Mutations at a nanobody interface with SRU_2338

The target is the MPN domain of the UPF0758 protein SRU_2338 from Salinibacter ruber.

Target sequence: QVTCPADVADVYGPLLRDLDKEVFKVVHLNTANVIIGDYTVSEGGLSSSVVEPRGVFEQAILDDAAAVICLHNHPSGNPEPSREDIRITRQLAEAGGTMGIPVHDHLIIAGTKHTSLAERGVI

Starting nanobody, numbered sequentially along its chain: EVQLVESGGGLVQPGGSLTLSCAASGSTSSIDFTAWYRQAPGKKRELVAGIFTRGVTRYMDSVKGRFTISRDNAKNSVYLQMNSLRAEDTAVYYCAAFTFGPGKISIYWGQGTLVTVSS

A model of the two together, with the target as the first chain:
């Protein structure tokens, strides 16, 4: 059961921190905030990747998710969100709220560090 | 870039049926998800039903089995068939269209159509 950003970072951090490319992943949660699955939306080859919002929400509906948490890694080890990270997070959160699939958080995994955009007030 | 016009609202008795339609114009090929929302006086706007262009649908629990969302691509229209209507379905119904461009999401709203369920 997910209760804080660190719970997600503990599960997914080891899987993402050593990758040499950006991977954008969506974690699917049930109504009790239990992880019921995840889905990789994109794998970028550069410092960022283009997120296809259809992939975020359509797959969440197919998996019967009540909410999602987005996450991606920064291969550079820099945990600070880029301007584009913030922009897409706000757009995904707005669309998700309107569609009835809340985006609870967006986590950036950078080495042994992580950043929660919800804790930064982005969401 | 996308304009939406709702129609089909009106006064109906409990147990009755209505079909709402949402006609889209403008950049309609860019629409990925179309949904109906409703807002009763003093309440927050809430999702009723939605449909992706590939046919995946979503319904709120209180309307499952009574309402059906569908699309007609030739007419650039989305329909909400509302059966077994109840007083609590009374609301202004809005159509919304979502466009999911590369790294960009836009939401377009119609002006709404009133549905009144009353004896």
């Amino acid at each position: 059961q997910v209760t804080c950003p660190a719970d997600v970072a503990d599960v997914y951090g080891p899987l993402l921190r050593d990758l040499d490319k950006e991977v954008f992943k969506v974690v699917h949660l049930n109504t009790a905030n239990v992880i019921i699955g995840d889905y990789t939306v994109s794998e970028g080859g550069l410092s960022s990747s283009v997120v296809e919002p259809r992939g975020v929400f359509e797959q969440a509906i197919l998996d019967d998710a009540a909410a999602v948490i987005c996450l991606h890694n920064h291969p550079s080890g820099n945990p600070e969100p880029s301007r584009e990270d913030i922009r897409i997070t706000r757009q995904l959160a707005e669309a998700g709220g309107t569609m009835g699939i809340p985006v609870h958080d967006h986590l950036i995994i950078a080495g042994t560090k992580h950043t929660s955009l919800a804790e930064r007030g982005v969401i | 870039e996308v304009q939406l016009v709702e129609s089909g609202g009106g006064l109906v008795q409990p147990g009755g049926s209505l079909t709402l339609s949402c006609a889209a114009s403008g950049s309609t090929s860019s629409i990925d998800f179309t949904a109906w929302y409703r807002q009763a006086p003093g309440k927050k706007r809430e999702l009723v039903a939605g449909i992706f262009t590939r046919g995946v649908t979503r319904y709120m629990d209180s309307v499952k089995g009574r309402f059906t969302i569908s699309r007609d691509n030739a007419k650039n229209s989305v329909y909400l068939q509302m059966n077994s209507l109840r007083a609590e379905d009374t609301a202004v119904y809005y159509c919304a269209a979502f466009t999911f461009g590369p790294g960009k999401i836009s939401i377009y709203w119609g002006q709404g159509t009133l549905v009144t369920v009353s004896s």

All structures here come from modelling, and the effects on binding are computed from them rather than measured.

The first step changes binder valine 56 to isoleucine and arginine 58 to asparagine, and is predicted to be tolerated, with no clear gain. Both sit in CDR2. Ile56 still touches target Glu58 and Leu62 but leaves Ile61. The shorter Asn58 stays against target Ile61 while losing arginine's hydrogen bonds to the backbone of Met99 and Gly100, which suggests those bonds are dispensable. The starting design remains the template, the sequence on which mutations are made.

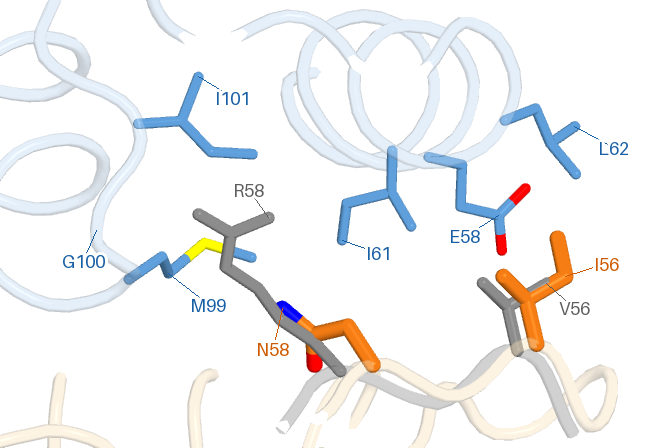
Valine 56 to isoleucine and arginine 58 to asparagine near target Glu58, Ile61, Leu62 and Met99, with old side chains gray, new ones orange and target residues blue. Dashes in these pictures mark polar contacts in a single prediction; the discussion ignores those that don't recur across predictions.

Arginine 58 to asparagine, paired with phenylalanine 100 to glutamine, is strongly disfavored by the calculation. No reliable binding geometry emerges. In the template, Phe100 of CDR3 rests against target Pro53 and Arg54. Since Asn58 is tolerated in the preceding step, the polar replacement for this hydrophobic ring is the likelier cause.

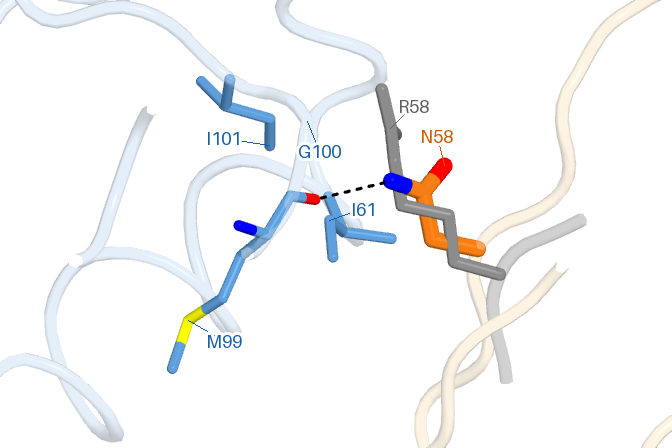
Arginine 58 to asparagine beside target Ile61, Met99 and Gly100.

Changing phenylalanine 52 to tyrosine and isoleucine 105 to threonine is predicted to be severely damaging, and the binder cannot be placed with confidence. The template's Phe52, in CDR2, contacts target Phe57, Glu58, Ile61 and Met99. Its Ile105, in CDR3, lies among target Pro53, Gln91, Leu92 and Ala95. Each mutation brings a hydroxyl to a largely nonpolar surface, so either could be responsible.

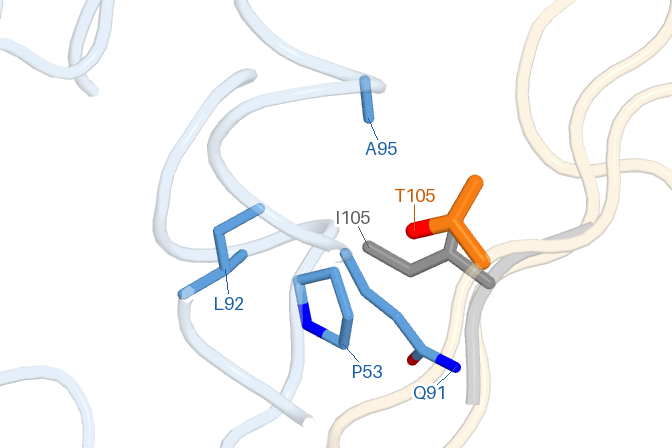
Isoleucine 105 to threonine, overlaid on the template's pose near target Pro53, Gln91, Leu92 and Ala95.

The next step, valine 56 to isoleucine with glycine 103 to aspartate, is computed to be about neutral. Ile56 retains valine's contacts with target Glu58, Ile61 and Leu62. In CDR3, Asp103 keeps the backbone hydrogen bond to target Arg87 and adds one to Gln91, while binder Phe98 loses touch with target Ala95. Neither mutation is carried forward.

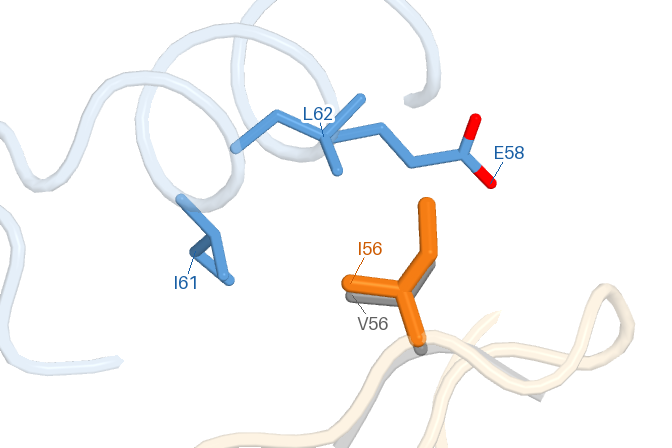
Valine 56 to isoleucine beside target Glu58, Ile61 and Leu62.

Phenylalanine 100 to proline together with isoleucine 105 to alanine is expected to hurt greatly. The model finds no dependable arrangement for the complex. Both original side chains touch target Pro53, and shrinking them plausibly removes much of CDR3's packing, although proline may also distort the loop.

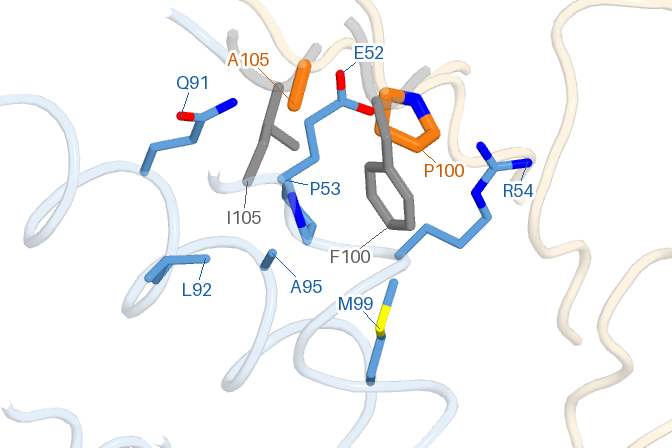
Phenylalanine 100 to proline and isoleucine 105 to alanine near target Pro53, Arg54, Leu92 and Ala95.

Mutating phenylalanine 100 to asparagine and glycine 103 to tyrosine is computed to be unfavorable. Asn100 touches target Glu52 instead of Pro53 and Arg54. Tyr103 reaches target Glu84 and Ile88 and hydrogen bonds to the Leu46 backbone, but binder Ile105 loses target Ala95, and binder Asp32 approaches the similarly charged target Glu52. The added contacts apparently do not repay these disturbances.

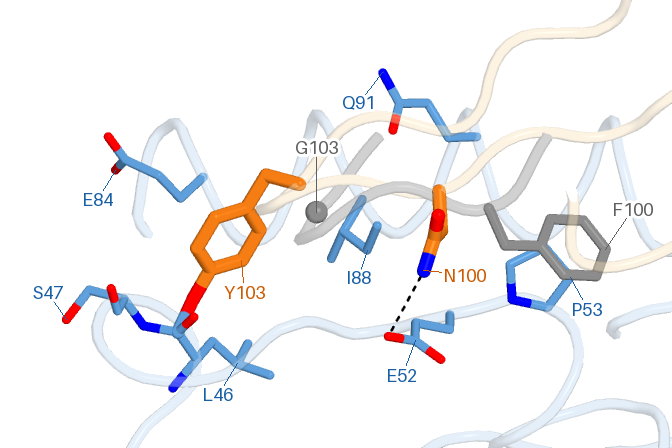
Phenylalanine 100 to asparagine and glycine 103 to tyrosine among target Leu46, Glu52, Pro53, Glu84 and Ile88.

Binder arginine 54 to lysine, combined with phenylalanine 98 to tyrosine, is disfavored by the calculation. The CDR2 arginine forms a salt bridge with target Glu58, which lysine only grazes despite having the same charge. In CDR3, Tyr98 keeps target Met99 but gives up Ala95 and Thr98, and the backbone hydrogen bond from binder Ile105 to target Gln91 disappears. Either mutation could account for the decline.

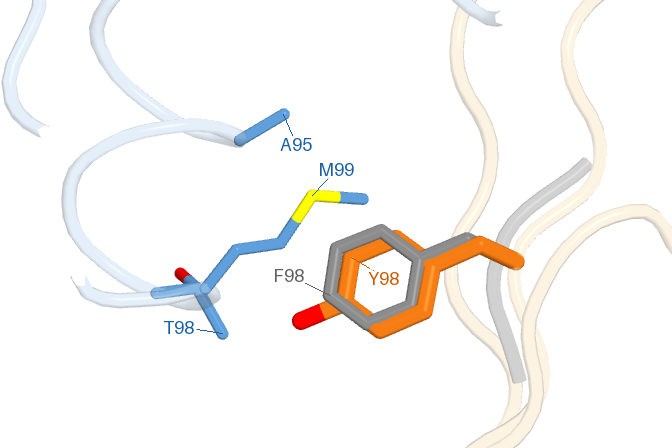
Phenylalanine 98 to tyrosine beside target Ala95, Thr98 and Met99.

A step that changes phenylalanine 52 to tyrosine and phenylalanine 98 to threonine is predicted to be damaging. Tyr52 holds target Ile61 and Met99 but loses Phe57 and Glu58. The small threonine merely brushes target Thr98, and binder Val56 parts from target Glu58 and Leu62. Hydrogen bonds appear elsewhere, yet the thinner packing seems to matter more.

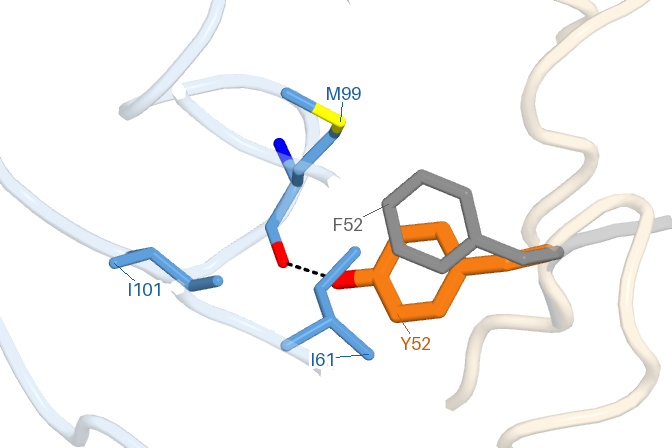
Phenylalanine 52 to tyrosine near target Ile61, Met99 and Ile101, with the old binder overlaid on the new pose.

Phenylalanine 52 to methionine with proline 102 to threonine is computed to be favorable. Met52 covers only target Glu58 and Ile61, but binder Phe100 now reaches target Phe57 and binder Phe33 reaches target Ile61. Binder Arg58 shifts its hydrogen bonding from the backbone of target Met99 and Gly100 to that of Ala65. In CDR3, Pro102 scarcely meets target Val50, and Thr102 has no lasting contact. A flexible methionine may let its neighbors settle, or removing proline may relax the loop. Both mutations enter the template.

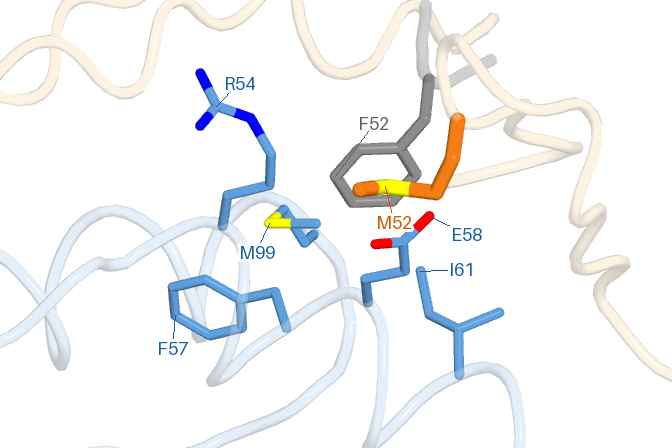
Phenylalanine 52 to methionine among target Phe57, Glu58, Ile61 and Met99.

In CDR1, aspartate 32 to tyrosine and phenylalanine 33 to leucine are together predicted to be very damaging. No trustworthy pose results. Tyrosine cannot reproduce the salt bridge from Asp32 to target Arg54, and leucine offers less surface than Phe33 for target Ile61 and Met99, so both losses are plausible causes.

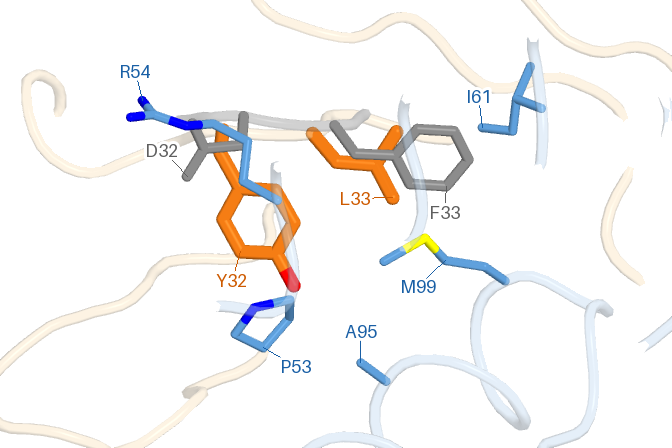
Aspartate 32 to tyrosine and phenylalanine 33 to leucine near target Arg54, Ile61 and Met99.

Changing aspartate 32 to glycine and isoleucine 105 to leucine is heavily disfavored by the calculation, which leaves the binder's placement uncertain. The acidic partner of target Arg54 is again removed. Leucine is as hydrophobic as isoleucine, but its different branching may fit less well against target Pro53, Leu92 and Ala95. The step cannot separate these effects.

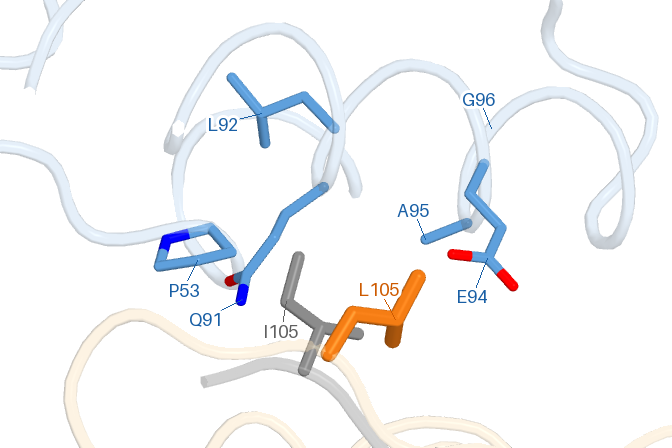
Isoleucine 105 to leucine, overlaid on the template's pose beside target Pro53, Gln91, Leu92 and Ala95.

Arginine 58 to serine with isoleucine 105 to tryptophan is computed to be highly unfavorable. Ser58 hardly reaches target Ile61 and loses both Ile101 and the hydrogen bond to Ala65. Trp105 leaves target Pro53, Gln91 and Leu92 to lie along Glu94, Ala95 and Thr98, hydrogen bonding to Glu94. The indole appears too large for isoleucine's site. Binder Phe100 also loses target Phe57.

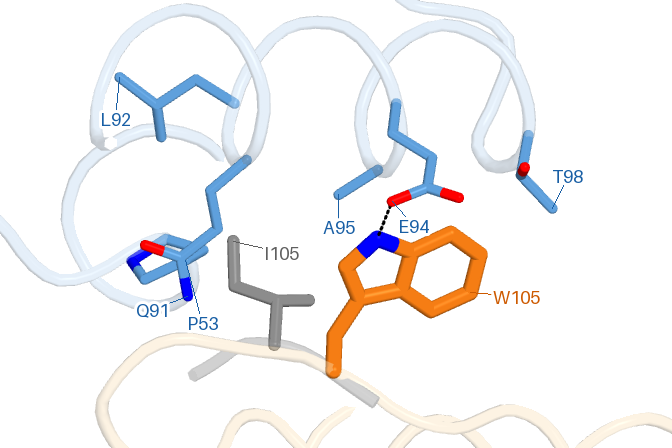
Isoleucine 105 to tryptophan among target Pro53, Leu92, Glu94, Ala95 and Thr98.

Mutating binder arginine 54 to histidine and phenylalanine 98 to tyrosine is expected to hurt. Histidine replaces the salt bridge to target Glu58 with a hydrogen bond. Tyr98 preserves the contacts with target Thr98 and Met99, but binder Trp109 loses target Thr98, and binder Gly103 loses its hydrogen bond to target Arg87. Weaker charge pairing, the added hydroxyl or both may be responsible.

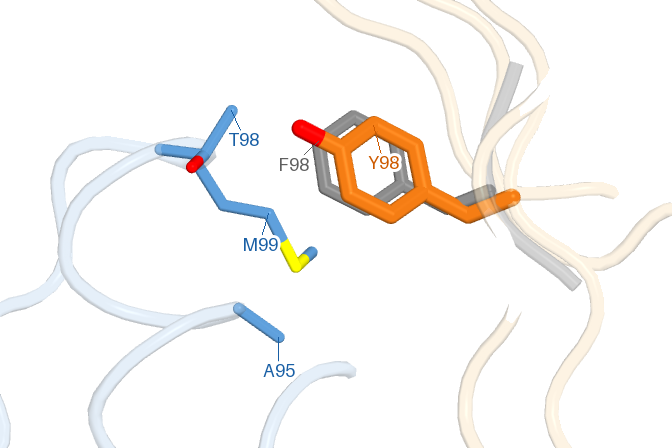
Phenylalanine 98 to tyrosine near target Ala95, Thr98 and Met99.

Valine 56 to isoleucine with phenylalanine 100 to leucine is predicted to be advantageous. Ile56 adds target Glu58 to its contacts with Ile61 and Leu62. Leu100 retains the ring's partners, target Pro53, Arg54, Phe57 and Met99, and gains a hydrogen bond between its backbone and that of target Arg54. Binder Asp32 now lies against that arginine too, although binder Ile105 loses its hydrogen bond to target Gln91. Since Ile56 appears earlier only in neutral pairs, a closer fit allowed by leucine is a reasonable inference, though unproven. The template takes both mutations.

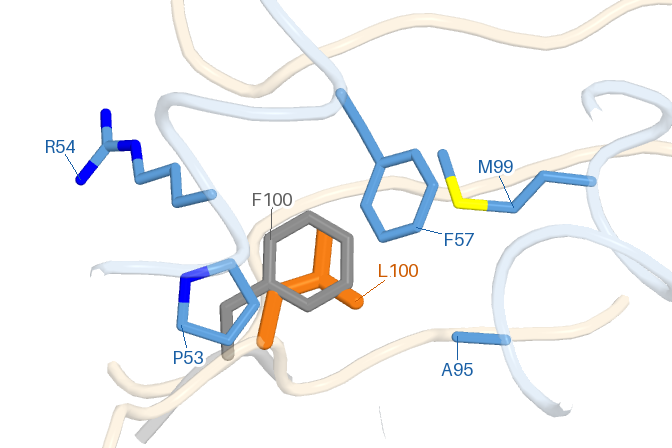
Phenylalanine 100 to leucine among target Pro53, Arg54, Phe57 and Met99.

Changing arginine 58 to lysine and lysine 104 to aspartate is favored by the calculation. Lys58 gives up the hydrogen bond to target Ala65 but keeps Ile61 and Ile101 and adds Gly100. In CDR3, Lys104 only skims target Gln91, whereas Asp104 forms a salt bridge with target Arg87. The charge reversal plausibly suits this basic spot, though its share cannot be separated from that of Lys58. Both mutations are kept.

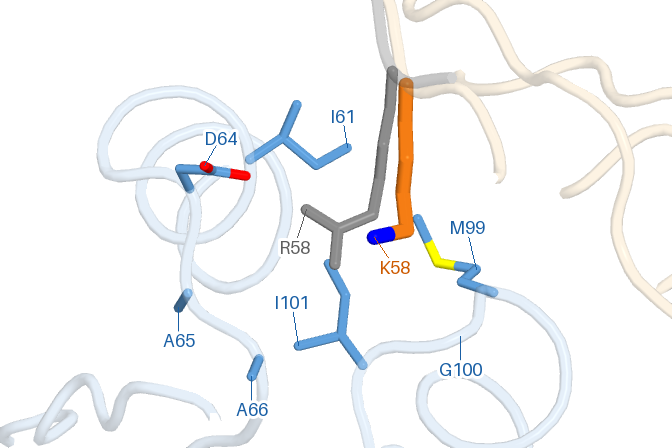
Arginine 58 to lysine beside target Ile61, Ala65, Gly100 and Ile101.

This template is the best design overall, carrying Met52, Ile56, Lys58, Leu100, Thr102 and Asp104. It is computed to be far more favorable than the start, and its interface is modelled with confidence.

Final sequence: EVQLVESGGGLVQPGGSLTLSCAASGSTSSIDFTAWYRQAPGKKRELVAGIMTRGITKYMDSVKGRFTISRDNAKNSVYLQMNSLRAEDTAVYYCAAFTLGTGDISIYWGQGTLVTVSS

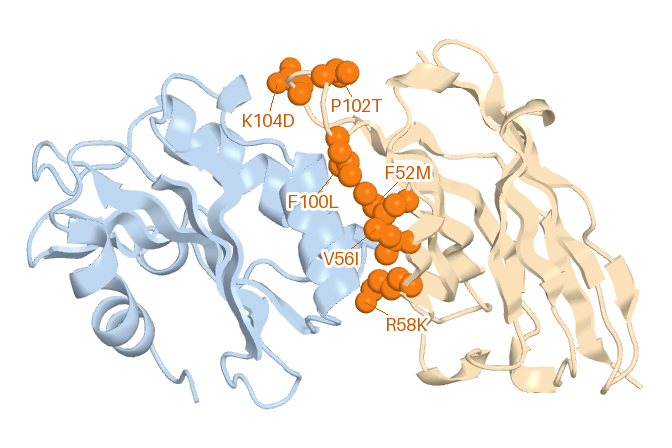
The whole final complex, with the target pale blue, the binder pale orange and the side chains that differ from the start as orange spheres.

For this target, the predictions favor close hydrophobic packing over the helices bearing Pro53, Phe57, Ile61, Leu92, Ala95 and Met99. In CDR3 this means a nonpolar residue such as leucine at 100, phenylalanine at 98 and isoleucine at 105, where every variant with a replacement fares much worse. In CDR2, methionine at 52, isoleucine or valine at 56 and a long side chain such as lysine at 58 surround target Ile61. Binder Phe33 covers target Met99, while binder Tyr37, Ile107 and Trp109, never varied, meet target Thr98.

Around this core, the predictions favor complementary charges: binder Asp32 with target Arg54, binder Arg54 with target Glu58, and binder Asp104 with target Arg87. They disfavor designs with polar residues or proline at 100, hydroxyl-bearing residues at 52 or 98, or the loss of the salt bridges at 32 and 54. Because all mutations come in pairs, each single-position preference remains an inference, but new hydrogen bonds generally do not rescue a modelled interface whose hydrophobic packing has deteriorated.